Side-chain variants of a nanobody against a Burkholderia DUF4406 protein

The starting design is a nanobody (VHH) with no reliably predicted resting place on its target, a DUF4406 domain-containing protein from Burkholderia. All structures and binding effects described here are model predictions, and experiments might show something different.

Target sequence: MKVYLSGPISGIEKGNKPLFDAETVRLRALGYEVINPWELNPEEGADWMECMLVDLPAVKSCHAIALLPGWIFSNGAQMEYITARKYGLVVLHAADIVEEVAA

Starting nanobody: QLQLVESGGGLVQAGGSMRLSCAASGFISGYAMGWHRQAPGKQRELVAKIGFVGPGYDDSVKGRFTISRDNTKNTVYLQMNSLKVEDTAVYYCAAIKESRVTMDYYWGQGTQVTVSS

Structure prediction before any mutation:
């Protein structure tokens, strides 16, 4: 099951990368294939729009979106959420994903 | 330099309604726009934000407040319904320029909203 990890980056210490990376490790240990936007665009100074041009197609390729805290106030996360809704992805909060992926 | 001027604040009874306006000196179509509030002795807090996608609201105002923007008039609005004494604060309009890791804010001077019981 392929999951896109979505949450706020702008205005957060270290671009919220520690949370993105920790959740990526945790979800992979549960058997999920995880798309982490920091892995797609690792450069901190990357242009916001250029990052979104890579991120939105990646959302479309997933089965689910996993939302991090604060996503509702993030323009990038909201765009990813709307994309997920448009393409019929399962919408989850990352914190609710606590069981191994079903075989 | 973008300048923001809030208006529409004042005194209102609890349960009442009020509409705040924020006029910008230039185009706002490239910015996320927000309303923040600051009560006496408190830190300024985000109340509502509207970017390129739909709006977001703080839980304390969800269902009661509505943010909207008119890019042709370079104006942002906050419709406040079912006002409570706890909503008493100075309300600030913000234009927000987001980079990947940072946010730059342009602030208005604020408008006082006082809700009496």
């Amino acid at each position: 099951m392929k999951v896109y990890l979505s949450g706020p980056i702008s205005g957060i210490e270290k671009g919220n990368k520690p949370l993105f990376d920790a959740e990526t490790v945790r979800l992979r240990a549960l058997g999920y294939e995880v798309i982490n936007p920091w892995e797609l665009n690792p450069e901190e100074g990357a242009d916001w729009m250029e990052c979104m041009l890579v991120d939105l197609p990646a959302v479309k390729s997933c089965h689910a979106i996993a939302l991090l805290p604060g996503w509702i106030f993030s323009n990038g996360a909201q765009m990813e959420y709307i994309t997920a809704r448009k393409y019929g992805l399962v919408v989850l909060h990352a914190a609710d994903i606590v069981e191994e992926v079903a075989a | 330099q973008l300048q923001l001027v809030e208006s529409g604040g004042g005194l209102v009874q609890a349960g009442g309604s009020m509409r705040l306006s924020c006029a910008a000196s230039g185009f706002i179509s490239g910015y996320a726009m927000g309303w923040h509030r600051q009560a006496p002795g408190k830190q300024r807090e985000l109340v509502a934000k509207i970017g390129f996608v739909g709006p977001g609201y703080d839980d304390s105002v969800k269902g009661r407040f509505t943010i909207s923007r008119d890019n042709t008039k370079n104006t942002v609005y906050l419709q406040m319904n079912s006002l409570k004494v706890e909503d008493t604060a100075v309300y600030y309009c913000a234009a927000i320029k987001e980079s990947r890791v940072t946010m730059d804010y342009y602030w208005g001077q604020g408008t006082q909203v006082t809700v009496s019981s």

Residues are numbered sequentially along each chain, without an antibody numbering scheme. Every mutation is in the binder, and each mutant is built from and compared with the template, meaning the best design up to that point.

Mutant 1. The predicted consequence of Arg100Leu, in the CDR3 loop, is weakened binding. A long, positively charged side chain that can donate hydrogen bonds gives way to a shorter hydrocarbon. Neither design can be placed on the target with confidence, so no particular contact accounts for the loss, and the starting design remains the template.

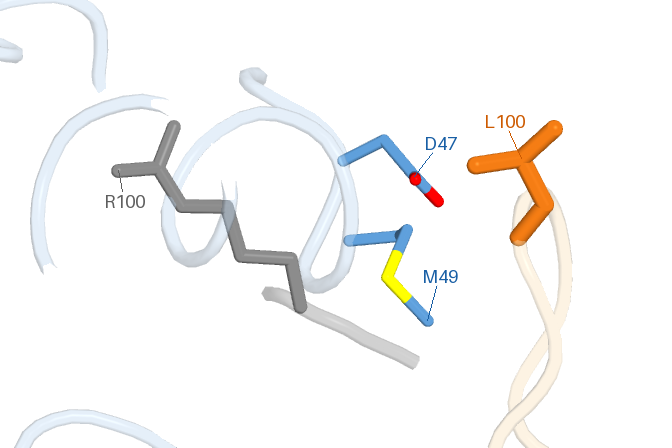
Arg100Leu near target Asp47 and Met49, with the old binder overlaid on the new pose, the old side chain in gray, the new one in orange and target residues in blue. The close-ups each come from a single predicted structure, whose polar contacts are dashed; some don't hold up in repeat predictions, and the text doesn't count them.

Mutant 2. Carrying Asp58Ile+Arg100Ser, the nanobody is expected to be a weaker binder than the template. CDR2 trades a negative charge for a branched hydrophobic group, while CDR3 trades a positive charge for a small hydroxyl. The pose stays uncertain, and the two effects cannot be separated.

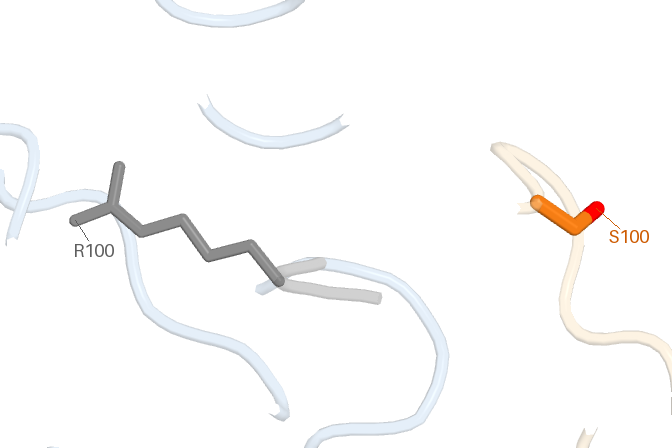
Arg100Ser, with the old binder overlaid on the new pose and no target residue near enough to draw.

Mutant 3. With Arg100Tyr, the binder is predicted to attach less firmly. Tyrosine offers bulk and a hydrogen-bonding group, but lacks the charge and flexibility of arginine. There are again no dependable contacts to compare, though this result and the leucine result together suggest that bulk alone is not enough here.

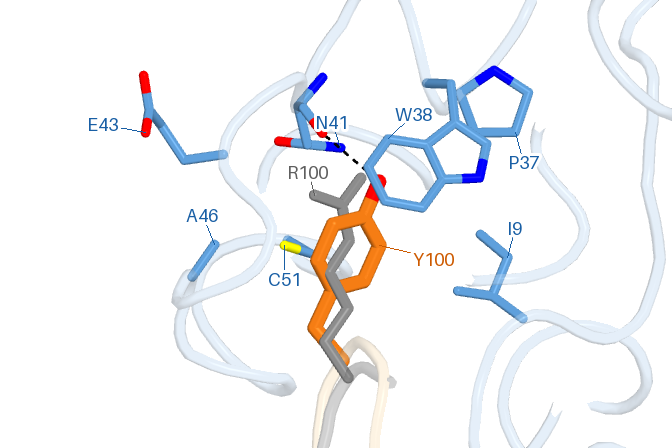
Arg100Tyr among target Ile9, Pro37, Trp38, Asn41, Glu43, Ala46 and Cys51.

Mutant 4. When Ser99Leu+Arg100Pro is tried, modelled binding drops. Leucine adds bulk to CDR3, and proline next to it removes the charge, restricts the backbone and eliminates a backbone hydrogen-bond donor. Any of these could matter, but with neither design settled on the target the cause remains open.

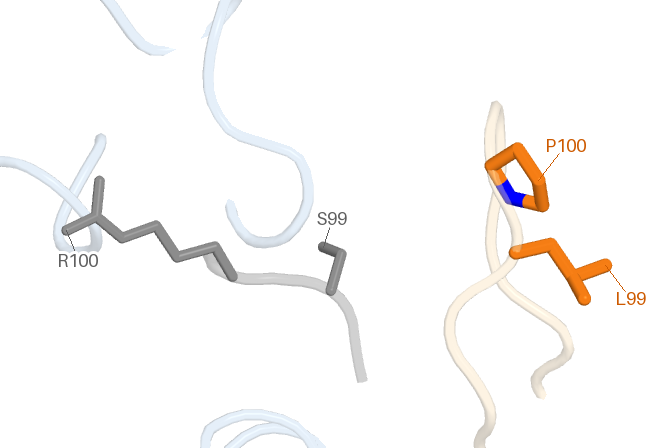
Ser99Leu+Arg100Pro, with the old binder superimposed on the new pose and no target residue within drawing range.

Mutant 5. Checked in silico, Gly56Asp looks like a downgrade. It puts a carboxylate at a CDR2 position that had no side chain and narrows the conformations open to the backbone. No trustworthy pose shows whether charge, size or stiffness is responsible.

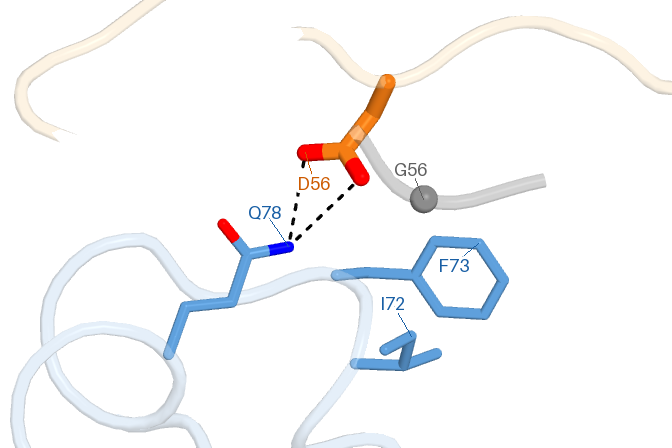
Gly56Asp beside target Ile72, Phe73 and Gln78.

Mutant 6. The computed effect of Gly56Tyr is weakened binding. Contacts again offer no explanation, since the placement is uncertain before and after. That a neutral aromatic ring and a small acid both fall short hints at a preference for the compactness or backbone freedom of glycine.

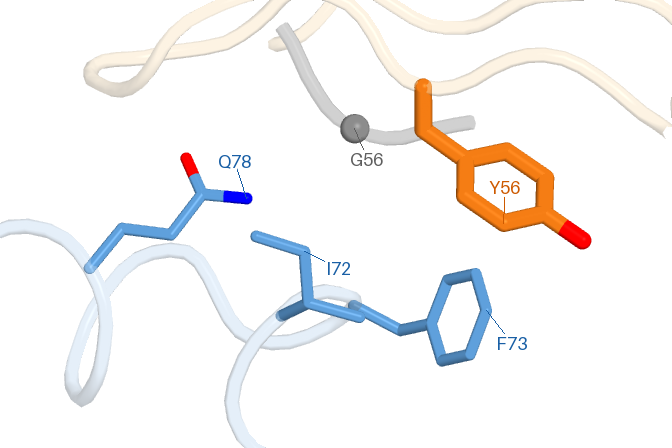
Gly56Tyr beside target Ile72, Phe73 and Gln78.

Mutant 7. Carrying Ser99Gly, the nanobody is predicted to be a stronger binder than the template. It now takes up a credible pose, in which the backbone of Gly99 forms a hydrogen bond with target Ser10. Removing the serine side chain may let CDR3 turn or approach closely enough to use its main chain for recognition. This mutant becomes the template.

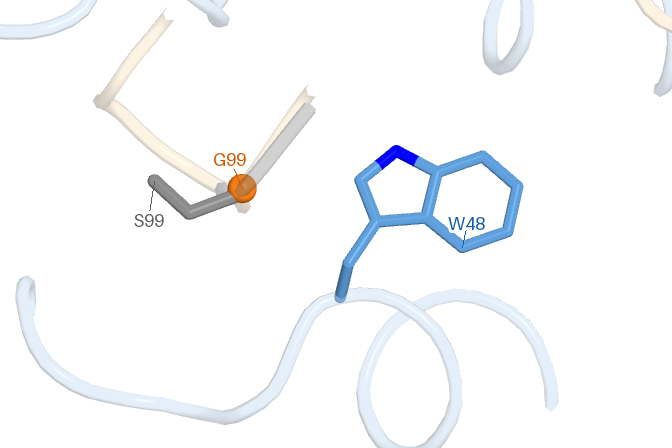
Ser99Gly, shown with target Trp48.

Mutant 8. With Gly56Phe, the binder is expected to attach far less firmly. In the template, Gly56 just grazes target Ile72, Phe73 and Gln78, whereas the mutant has no well-defined pose. A phenyl ring might seem a natural partner for the two hydrophobic residues, but there is apparently no room for it, or the loop needs a shape that glycine allows.

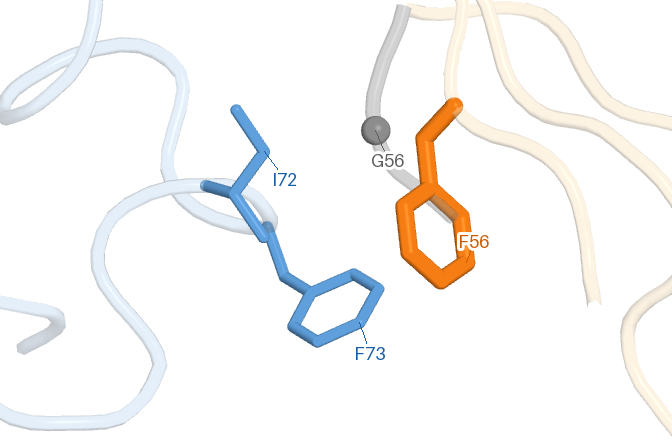
Gly56Phe next to target Ile72 and Phe73.

Mutant 9. On trying Asp58Asn+Val101Ala, binding falls steeply, per the model. Binder Asp58 had only brushed target Phe73, while Val101 in CDR3 rested against target Trp38 and shared a main-chain hydrogen bond with target Gly11. The mutant can no longer be placed reliably. Trimming the valine is a plausible cause, since it removes hydrophobic surface, but neutralizing position 58 may also contribute.

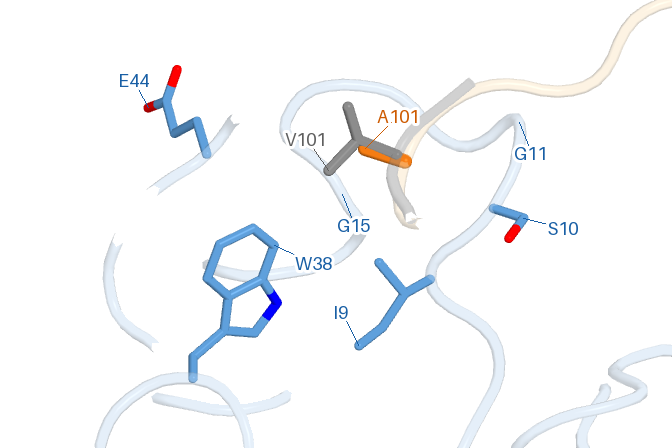
Val101Ala among target Ile9, Ser10, Gly11, Gly15, Trp38 and Glu44.

Mutant 10. Assessed by computation, Met103Ala looks like an upgrade. The CDR3 methionine lay against target Ser10, and alanine only skims target Ser10 and Gly11. Elsewhere, binder Val101 gains packing with target Gly15, while binder Glu98 loses its packing with target Asn75. A smaller side chain may let the loop seat itself better, even at the cost of its own contact. Ala103 joins Gly99 in the template.

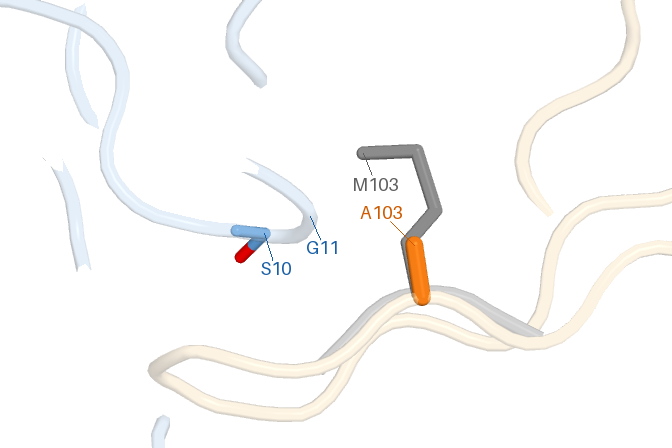
Met103Ala beside target Ser10 and Gly11.

Mutant 11. The predicted consequence of Val101Ser is greatly weakened binding. Valine nestles against target Ile9, Gly15 and Trp38. Serine keeps the main-chain hydrogen bond with target Gly11 but gives up all of that packing. This single mutation suggests that the hydrogen bond is insufficient on its own, and that this largely nonpolar patch needs a hydrophobic side chain to cover it.

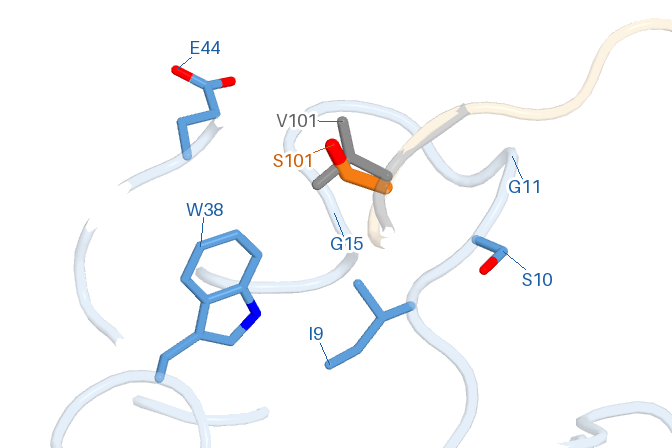
Val101Ser among target Ile9, Ser10, Gly11, Gly15, Trp38 and Glu44.

Mutant 12. Carrying Phe52Val+Asp58Trp, both in CDR2, the nanobody is modelled as a weaker binder than the template. Valine preserves the backbone hydrogen bond and packing that Phe52 makes with target Asn75, but does not reach target Trp48. Tryptophan at 58, for all its size, makes only the same glancing contact with target Phe73 as aspartate. The lost aromatic contact could explain the decline, although neither mutation is tested alone.

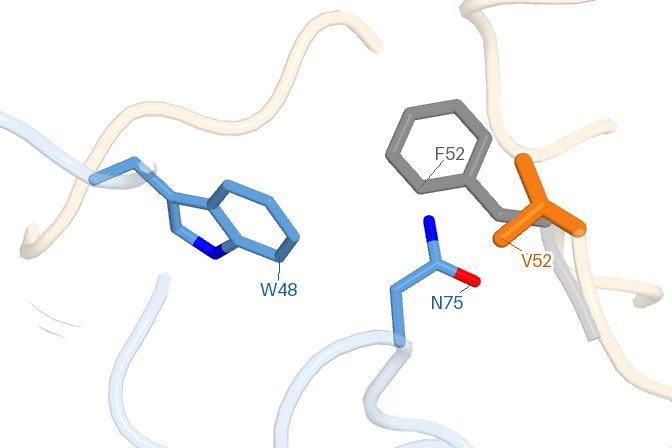
Phe52Val with target Trp48 and Asn75.

Mutant 13. With Ala103Arg, the binder is predicted to hold the target far less firmly. Alanine sits lightly against target Ser10 and Gly11, and with arginine no dependable pose remains. Both methionine and arginine rank below alanine, which points to limited space here, with the charge possibly adding to the penalty.

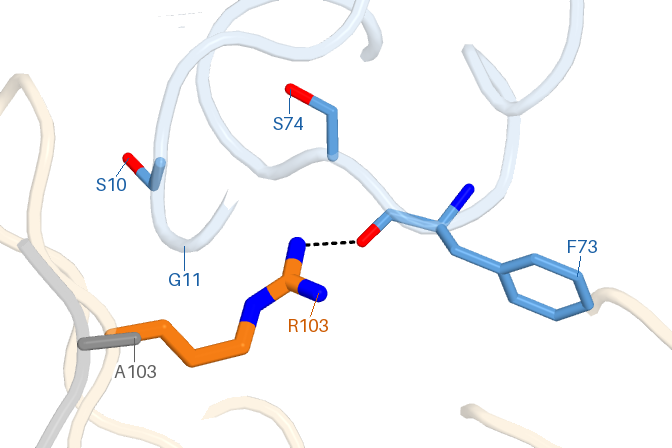
Ala103Arg near target Ser10, Gly11, Phe73 and Ser74.

Mutant 14. When Ala32Ser+Gly54Leu is tried, modelled binding rises. In CDR1, Ala32 scarcely reached target Asn75, whereas serine, with its added hydroxyl, forms a hydrogen bond to it. In CDR2, Leu54 keeps the backbone hydrogen bond to target Gln78 and adds packing against that residue, while binder Val53 loses its packing with target Met79. Either new interaction might supply the gain, and both mutations pass into the template.

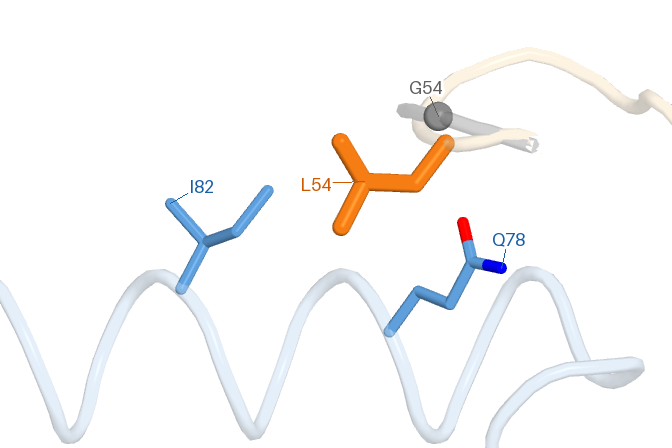
Gly54Leu beside target Gln78 and Ile82.

Mutant 15. Checked in silico, Glu98Thr looks like a severe downgrade. The CDR3 glutamate leans on target Ser10 and forms a hydrogen bond with target Asn75, linking a loop and a helix of the target. Threonine keeps the Ser10 contact but loses the hydrogen bond, probably because it is too short. Binder Leu54 picks up packing with target Ile72 and Tyr81, which evidently does not compensate.

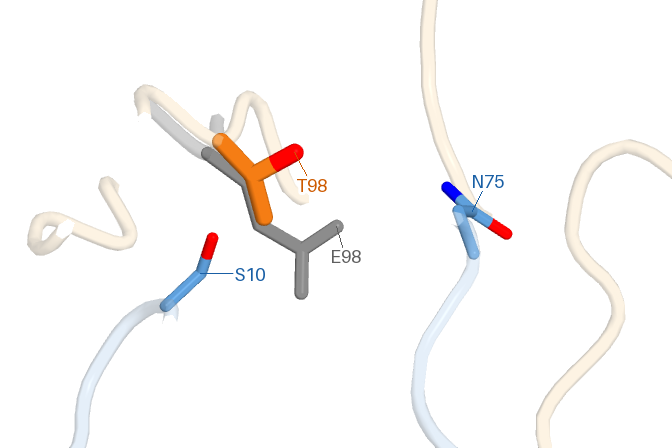
Glu98Thr with target Ser10 and Asn75.

Mutant 16. The computed consequence of Gly56Phe+Gly99Lys is much weaker binding. In the template, Gly56 lies at the edge of target Ile72 and Phe73, and the Gly99 backbone bonds to target Ser10. The mutant has no convincing placement. Gly56Phe was very damaging by itself in an earlier template and may be sufficient here, so the effect of the lysine is unknown.

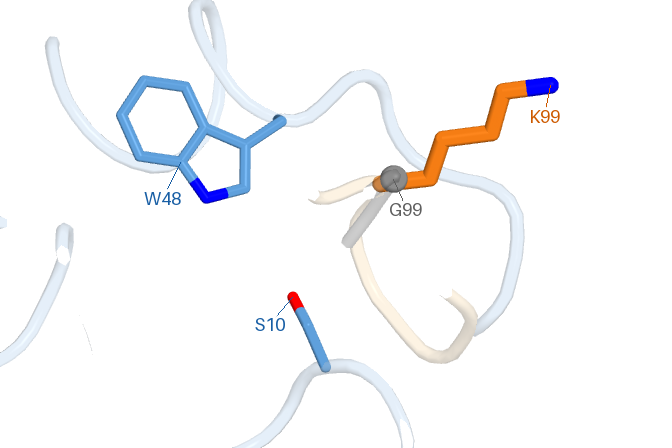
Gly99Lys near target Ser10 and Trp48.

Mutant 17. Carrying Leu54Lys, the nanobody is expected to bind about as well as the template. Lysine loses the packing against target Gln78 but retains the backbone hydrogen bond to it, as glycine also did. The leucine packing therefore seems dispensable, and the position may be exposed enough to accommodate a charge. The template keeps Leu54.

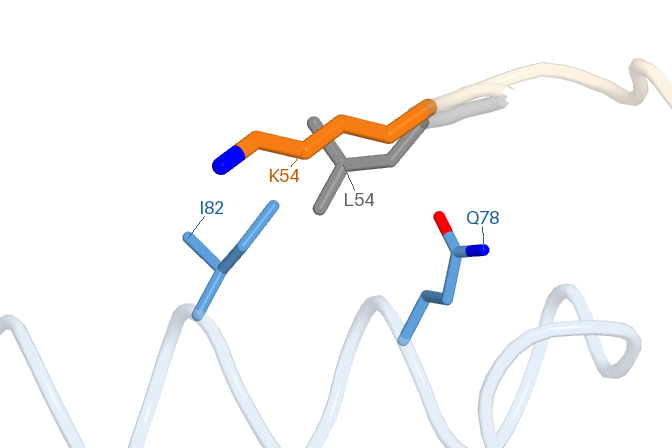
Leu54Lys beside target Gln78 and Ile82.

The best design of the series is mutant 14, which differs from the start by Ala32Ser+Gly54Leu+Ser99Gly+Met103Ala. It ranks far above the starting design in predicted binding, and its interface is modelled with moderate confidence.

Final nanobody: QLQLVESGGGLVQAGGSMRLSCAASGFISGYSMGWHRQAPGKQRELVAKIGFVLPGYDDSVKGRFTISRDNTKNTVYLQMNSLKVEDTAVYYCAAIKEGRVTADYYWGQGTQVTVSS

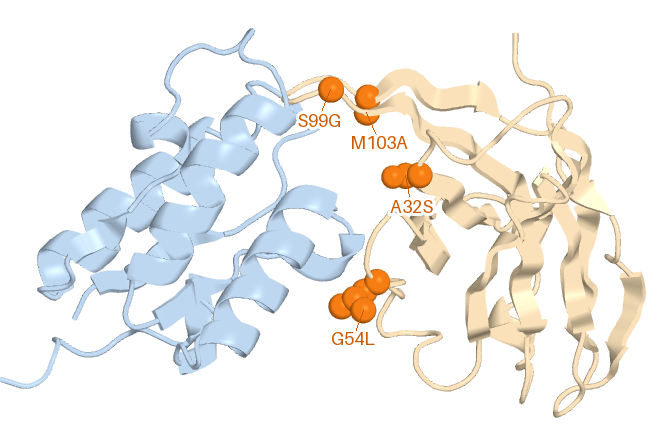
The whole final complex, with the target in pale blue, the binder in pale orange and the side chains that differ from the start as orange spheres.

The predictions favor a binder that engages both the target loop around Ser10 and the helical surface around Asn75. CDR3 holds the loop largely through its backbone, with Gly99 and Arg100 bonding to target Ser10 and Val101 to target Gly11. Position 101 calls for a hydrophobic side chain such as valine to cover target Gly15 and Trp38. At position 100, arginine is preferred to every replacement tried, though all were compared before the binder had a settled pose. In the final model it lies along target Trp38, Asn41 and Cys51 and forms hydrogen bonds with the backbone of target Asn41 and Glu43, a role suited to a long side chain with a polar tip.

On the helical surface, the predictions favor surrounding target Asn75 with hydrogen-bond partners: glutamate at binder position 98, the backbone of Phe52 and, less certainly, serine at 32. Binder Leu46 and Lys49 rest against target Phe73, and Val53 against target Gln78 and Ile82, although these positions are not varied. Position 54 bonds to target Gln78 through its backbone and accepts either leucine or lysine.

The favored binder also stays small in the appropriate places, with glycine at 56 and 99 and alanine at 103. The changes to avoid, according to the predictions, are adding a side chain at 56, placing a long one at 103, replacing Arg100, and exchanging Glu98 or Val101 for a smaller polar residue.